Substitutions in a minibinder against a Venturia RNase III domain-containing protein

The target was an RNase III domain-containing protein from Venturia.

Target sequence: MDSRANAKIAQAEAAIDYIFQDANIIWEALQAPGSNVVRSGARQIPNGNKHLAVVGDAVLKLLVNVENYEQGLTRGEGNRRLQAIEGNSNFVRIANLHGFDKFINANPGHCGELGARTLADTVEAIIGAVYLDGGLDAVPDVLATLGLV

Starting minibinder: SEAEREFRAFARRRSGDEDSPLFRALMFAFEYAESQGIETSGYFNSAVERQLDYLEAEGYDLSEMSEEELVALLVDFVRRYNRSPRRRRRRR

Computed backbone of the complex, before any changes:
Amino acid sequence: MDSRANAKIAQAEAAIDYIFQDANIIWEALQAPGSNVVRSGARQIPNGNKHLAVVGDAVLKLLVNVENYEQGLTRGEGNRRLQAIEGNSNFVRIANLHGFDKFINANPGHCGELGARTLADTVEAIIGAVYLDGGLDAVPDVLATLGLV
Amino acid sequence: SEAEREFRAFARRRSGDEDSPLFRALMFAFEYAESQGIETSGYFNSAVERQLDYLEAEGYDLSEMSEEELVALLVDFVRRYNRSPRRRRRRR
């Protein structure tokens, strides 16, 4: 891992207050679609962080739905809460609050602001990466640090 | 131990001089990590290297910092590393 990639990884770790063992997992999570990075460690990642975002989506839904159940929310109340938490506008707000633009690795030719989809996918990809590195036990504190719950 | 020899080699490469404040701070942080029960074989060296690269990118000149300043930063890092939950490894 070169020093520029290391710096971006460490910035992300500081923002979420979690330090990865396997840096390749978080490096994958930081890859916007179209970045020049197509491999992280042994993994081929031609679509950037999109597969990790799918993992993160599942993990977030699981943990929020468990919380909704434990708090006694109705099915409708729980669904509305989940939709509010995982709405793109909320993910974009969270990403901007924590300065994700500083550590997302985008296409070298990209100019200007990162798109809402890239920001939202990266929030979920980071959750997925934390799950893969630290297990479910690692995720709740990261969600709280980000302000998702 | 082999973990100590590997970390010492990394610390020498990074600092250039075993008498430097950076080398001494790195070795202090390694001993601190071992005292806390941290697994120092495997990922620990790369995590420390990542932290050093981050500090340089943030504008720190590690070669001009005192040992005391470097120890404070590195021990803080080791504490953050230690409190991050880890996935259990399966036994062979």

All structures and binding effects were computed, not measured.

The first variant, p.Arg89Ala, replaced a binder loop residue that had no steady contact with the target. It was predicted to be tolerated. Ala89 also made no lasting contact, so there was probably little to lose, and the starting sequence remained the working design.

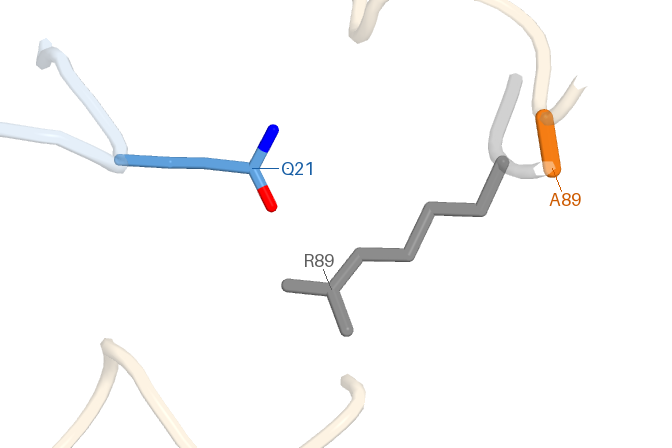
The p.Arg89Ala site with target Gln21; in close-ups, the old side chain is gray, the new one orange and target residues blue. Each close-up shows one of several predicted models, with close polar atoms joined by dashes; the text goes by what most predictions agree on, which may be fewer bonds.

In helix 3, p.Tyr54Leu replaced a ring that rested on target Ala10 and Gln11. The modelled interface was about as good as before. Leucine covered the same residues, suggesting that an aliphatic group could stand in for the ring, although some contacts elsewhere lapsed. Tyr54 stayed.

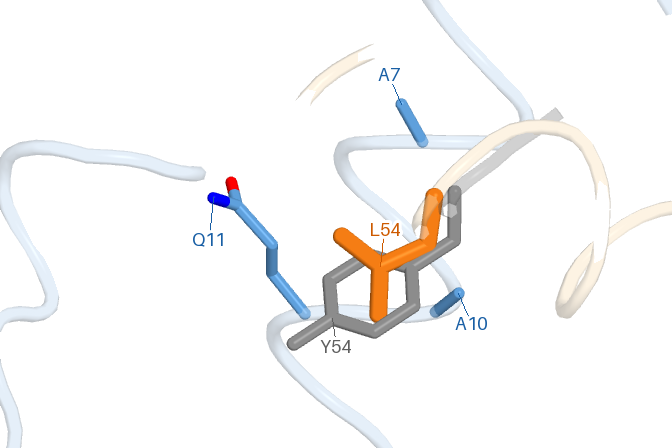
Substitution p.Tyr54Leu with target Ala7, Ala10 and Gln11.

The p.Arg83Lys variant altered a helix 4 residue that formed a salt bridge with target Asp17. Expected affinity was essentially unchanged. Lysine kept the bridge, so either positive side chain appeared to serve, and Arg83 was retained.

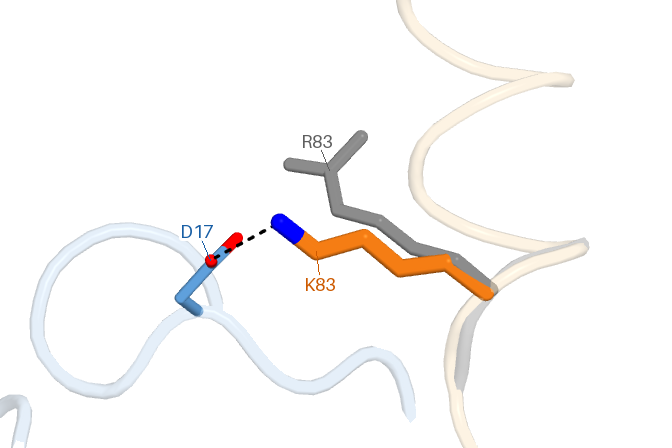
Substitution p.Arg83Lys with target Asp17.

Binder Asp53, in helix 3, lay against target Ser3 and Asn6 and hydrogen-bonded to the latter. With p.Asp53Ala, the modelled interaction got weaker. Alanine still touched Asn6 but lost the hydrogen bond and the Ser3 contact, perhaps being too small and nonpolar for this polar patch. It was not adopted.

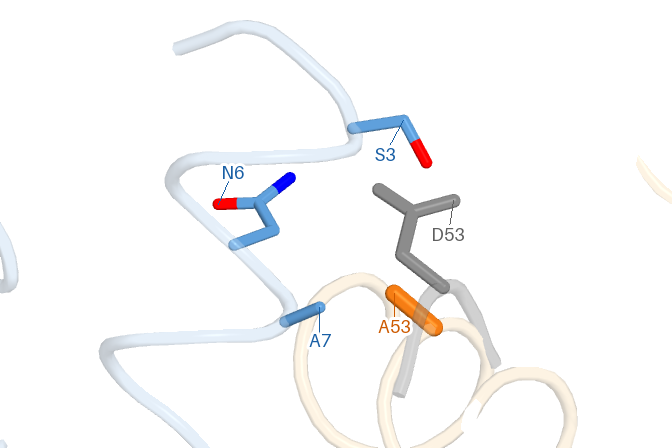
Substitution p.Asp53Ala with target Ser3, Asn6 and Ala7.

In helix 4, p.Arg80Phe replaced a residue that only grazed target Asp17 and Ile19. This was expected to reduce affinity and was dropped. The ring packed against target Ala14, Asp17 and Ile19, but binder Pro85 lost its backbone hydrogen bond to Tyr18 and its contact with Asp137. A rigid hydrophobic group may have been a poor neighbor for the acidic Asp17.

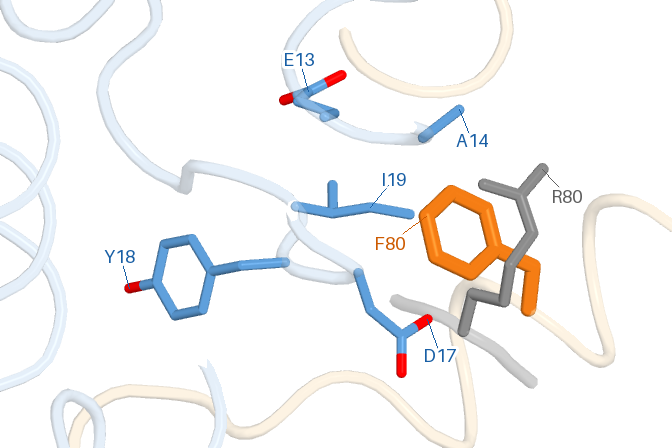
Substitution p.Arg80Phe with target Glu13, Ala14, Asp17, Tyr18 and Ile19.

Binder loop residue Arg87 touched target Gly134 and hydrogen-bonded to the backbones of Leu132 and Asp133. The p.Arg87Gln variant was expected to be a weaker binder and was set aside. Glutamine kept the Leu132 bond and touched Gly134 and Gly135, but the backbone-to-backbone bond with Asp133 disappeared. Losing a positive charge near that aspartate may also have mattered.

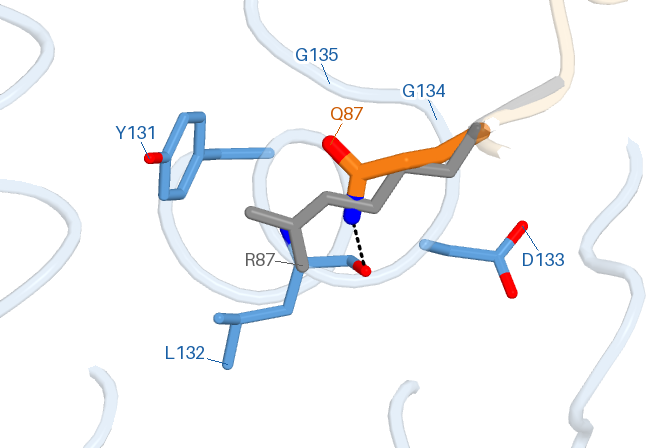
Substitution p.Arg87Gln with target residues Tyr131 to Gly135.

Next, p.Arg80Lys changed the arginine at the fringe of target Asp17 and Ile19. It was predicted to be tolerated, without benefit, and Arg80 stayed. Lysine brushed the same residues just as lightly, consistent with a preference for a flexible, positive side chain.

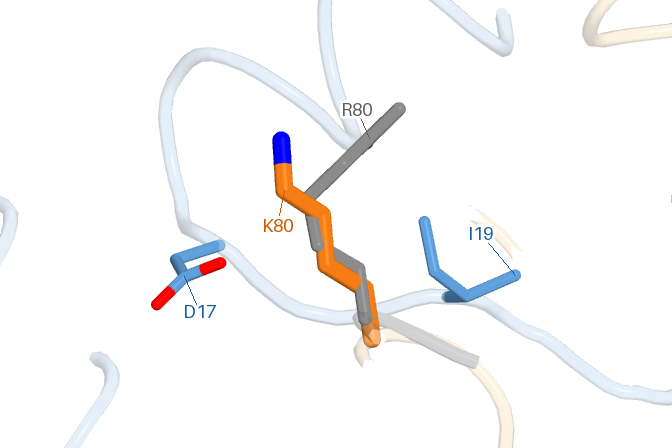
Substitution p.Arg80Lys with target Asp17 and Ile19.

The p.Tyr81His variant replaced a helix 4 ring that packed against target Ile19. The modelled interface deteriorated sharply, and the variant was discarded. Histidine still reached Ile19, but the binder shifted, and its Ser84 lost both the Tyr18 contact and the hydrogen bond to the Ile19 backbone. A smaller, more polar ring probably suited the isoleucine poorly.

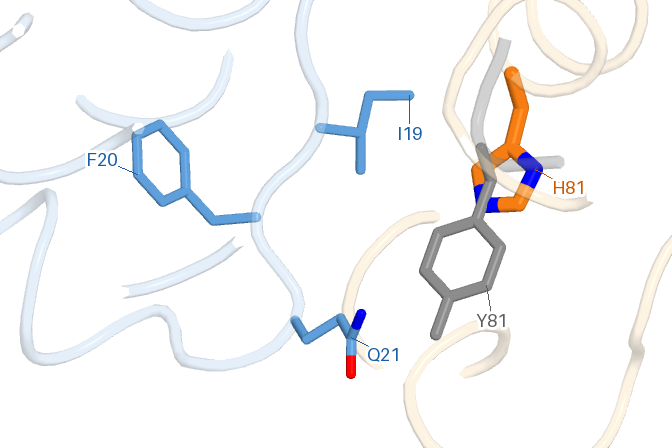
Substitution p.Tyr81His with target Ile19, Phe20 and Gln21.

The same tyrosine on target Ile19 was changed in p.Tyr81Phe. The modelled interaction got stronger, and this became the working design. Phenylalanine kept the Ile19 contact, while binder Tyr43 gained target Phe20 and binder Arg80 gained Ala14; contacts with Tyr18 and Asp22 were lost. Together with the histidine result, this suggested that the site preferred a wholly nonpolar ring.

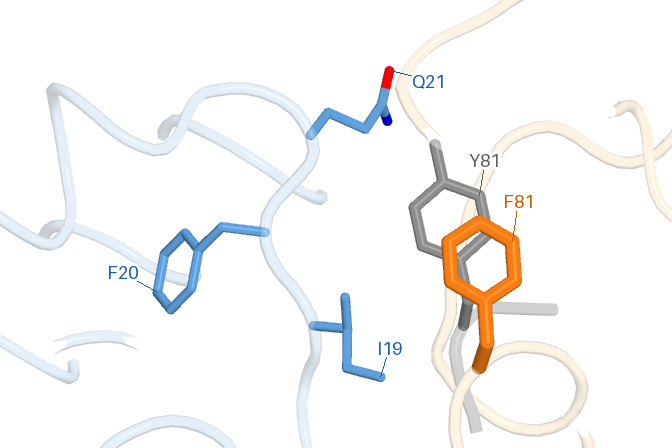
Substitution p.Tyr81Phe with target Ile19, Phe20 and Gln21.

Binder Arg80, now resting on target Ala14, was replaced in p.Arg80Pro. This was predicted to be severely damaging and was rejected. The binder could not be placed reliably on the target, plausibly because proline, which lacks a backbone amide hydrogen, disrupted helix 4.

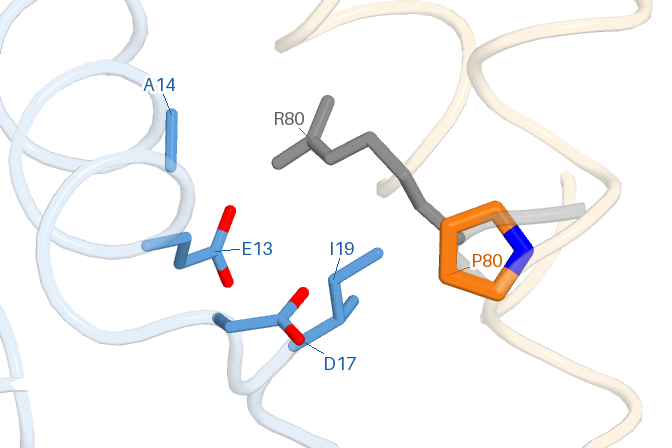
Substitution p.Arg80Pro, overlaid on the earlier pose, with target Glu13, Ala14, Asp17 and Ile19.

The p.Phe77Trp variant enlarged another helix 4 ring in contact with target Ile19. It was expected to be a much weaker binder, so Phe77 stayed. Tryptophan still met Ile19, but binder Tyr43 and Arg80 lost their recently gained contacts with Phe20 and Ala14. The bulkier ring may have disturbed how the helices sat on the target.

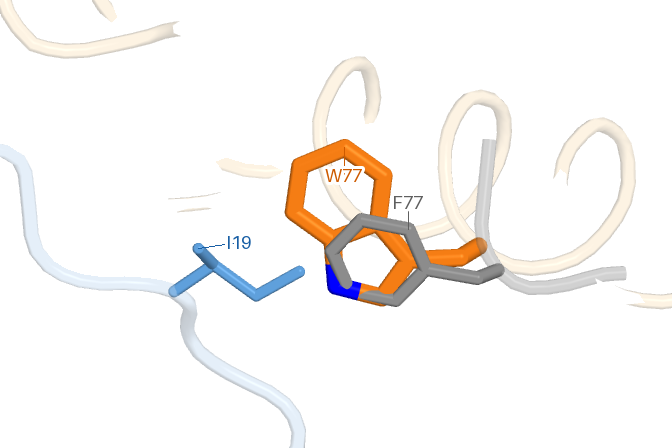
Substitution p.Phe77Trp with target Ile19.

In helix 3, p.Tyr54Trp enlarged the ring lying on target Ala10 and Gln11. The substitution was expected to enhance affinity and joined Phe81 in the working design. Tryptophan kept those contacts and extended to Ala7 and Ala14, although binder Phe77 no longer touched Ile19. The small alanines probably left a shallow nonpolar surface that a broad ring covered more fully than tyrosine or leucine.

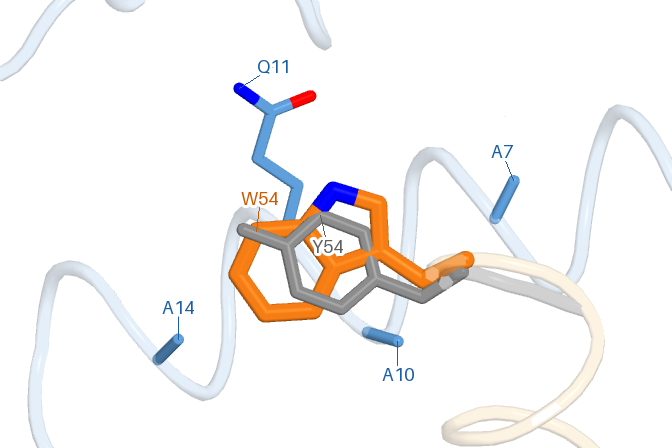
Substitution p.Tyr54Trp with target Ala7, Ala10, Gln11 and Ala14.

By this stage, binder Arg89 formed a salt bridge with target Asp133. The p.Arg89Ile variant left the modelled interaction about as strong and was not kept. Isoleucine made no persistent contact, implying that this bridge from the binder's tail contributed little.

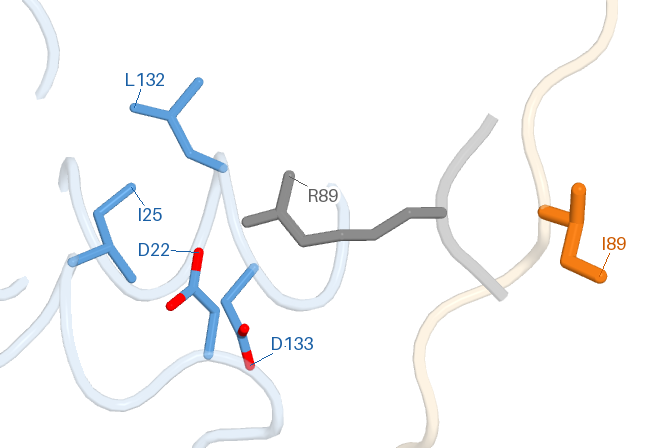
Substitution p.Arg89Ile with target Asp22, Ile25, Leu132 and Asp133.

With p.Asp53Ser, the binder gave up the aspartate that touched target Ser3 and hydrogen-bonded to Asn6. The change was predicted to be tolerated, and Asp53 remained. Serine lacked the hydrogen bond but contacted Ser3, Asn6 and Ala7. Coverage by a small polar group may therefore have mattered more than that bond, although alanine had been tested in an earlier background.

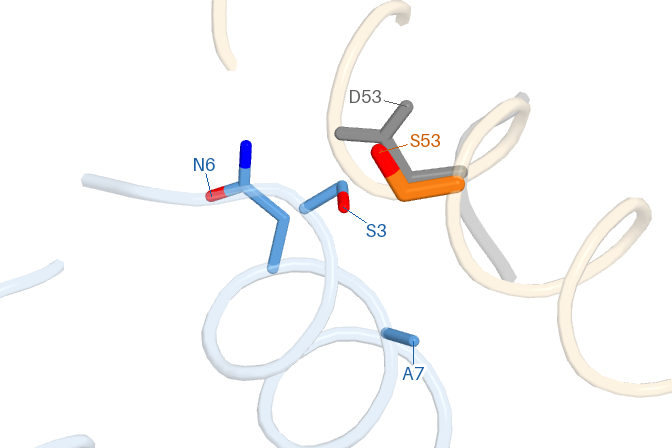
Substitution p.Asp53Ser with target Ser3, Asn6 and Ala7.

Ser84, in the loop after helix 4, touched target Ile19 and hydrogen-bonded to its backbone. The p.Ser84Phe substitution was expected to reduce affinity greatly and was not adopted. The ring contacted Asp17, Tyr18 and Ile19 but could not supply the hydrogen bond. Binder Pro85 also lost Tyr18 and Ala138, and Arg87 lost Gly134, suggesting that the added bulk displaced the loop.

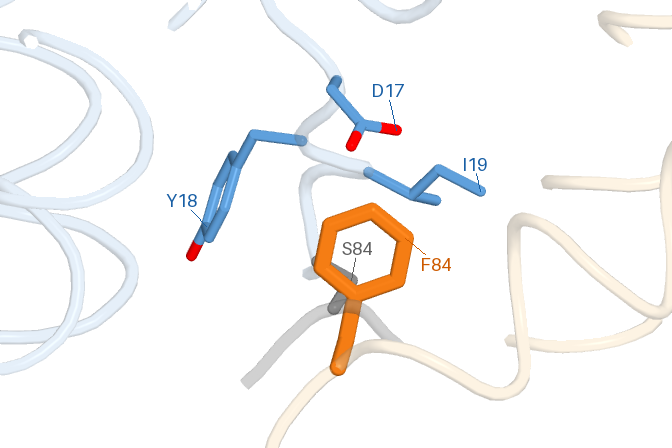
Substitution p.Ser84Phe with target Asp17, Tyr18 and Ile19.

In helix 3, p.Arg50Ala removed a side chain that packed against target Asn6, Ile9 and Ala23, formed a salt bridge with Glu13 and hydrogen-bonded to the Phe20 backbone. The predicted damage was severe, and Arg50 was retained. No dependable binding pose emerged, probably because alanine offered none of the reach, charge or hydrogen bonding of this anchor.

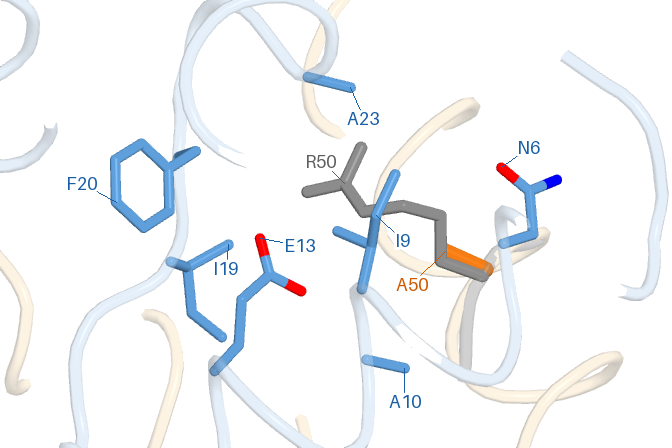
Substitution p.Arg50Ala, overlaid on the earlier pose, with target residues including Asn6, Ile9, Glu13, Phe20 and Ala23.

The p.Tyr43Val variant replaced a helix 3 ring that lay against target Phe20 and Gln21. The modelled interface held roughly steady, and Tyr43 stayed. Valine touched only Gln21, but binder Phe77, Arg86 and Arg87 gained contacts with Ile19, Gln21 and Asp133, respectively, which may have compensated.

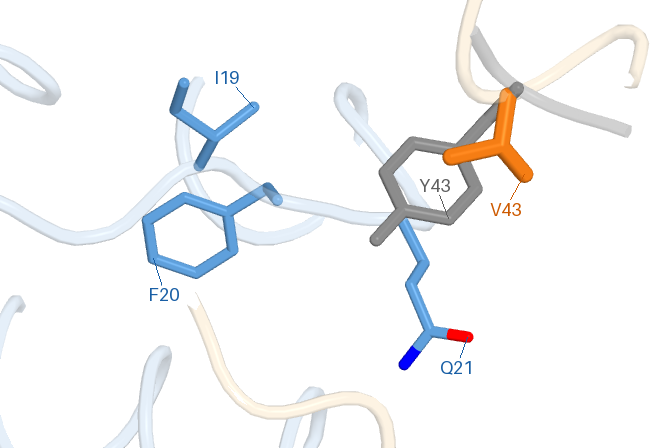
Substitution p.Tyr43Val with target Ile19, Phe20 and Gln21.

The best design overall carried p.Tyr54Trp/p.Tyr81Phe. Its interface was modelled with confidence, and it was expected to be a much stronger binder than the starting design.

Final minibinder: SEAEREFRAFARRRSGDEDSPLFRALMFAFEYAESQGIETSGYFNSAVERQLDWLEAEGYDLSEMSEEELVALLVDFVRRFNRSPRRRRRRR

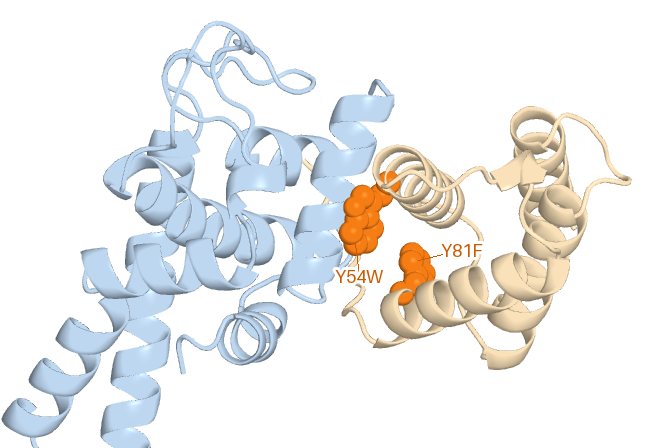
The final complex, with the target pale blue, the binder pale orange and the substituted side chains as orange spheres.

Overall, the predictions favored a binder with arginine at position 50, bridging target Glu13 and the Phe20 backbone, and tryptophan at 54, covering the alanine-rich helix face from Ala7 to Ala14. Around target Ile19, they favored phenylalanine at 81 and a small hydrogen-bonding serine at 84, with phenylalanine preferred to tryptophan at 77. Arginine or lysine suited positions 80 and 83 near target Asp17, arginine suited 87 near Asp133, and aspartate or serine suited 53 beside Ser3 and Asn6. Positions 43 and 89 accepted the replacements tried.

The predictions argued against alanine at 50 or 53, histidine at 81, glutamine at 87, proline within helix 4 at 80, and added aromatic bulk at 77, 80 or 84. A larger ring helped the modelled interaction on the target's alanine patch but weakened it beside the Asp17–Ile19 loop, even where the ring itself touched more of the target.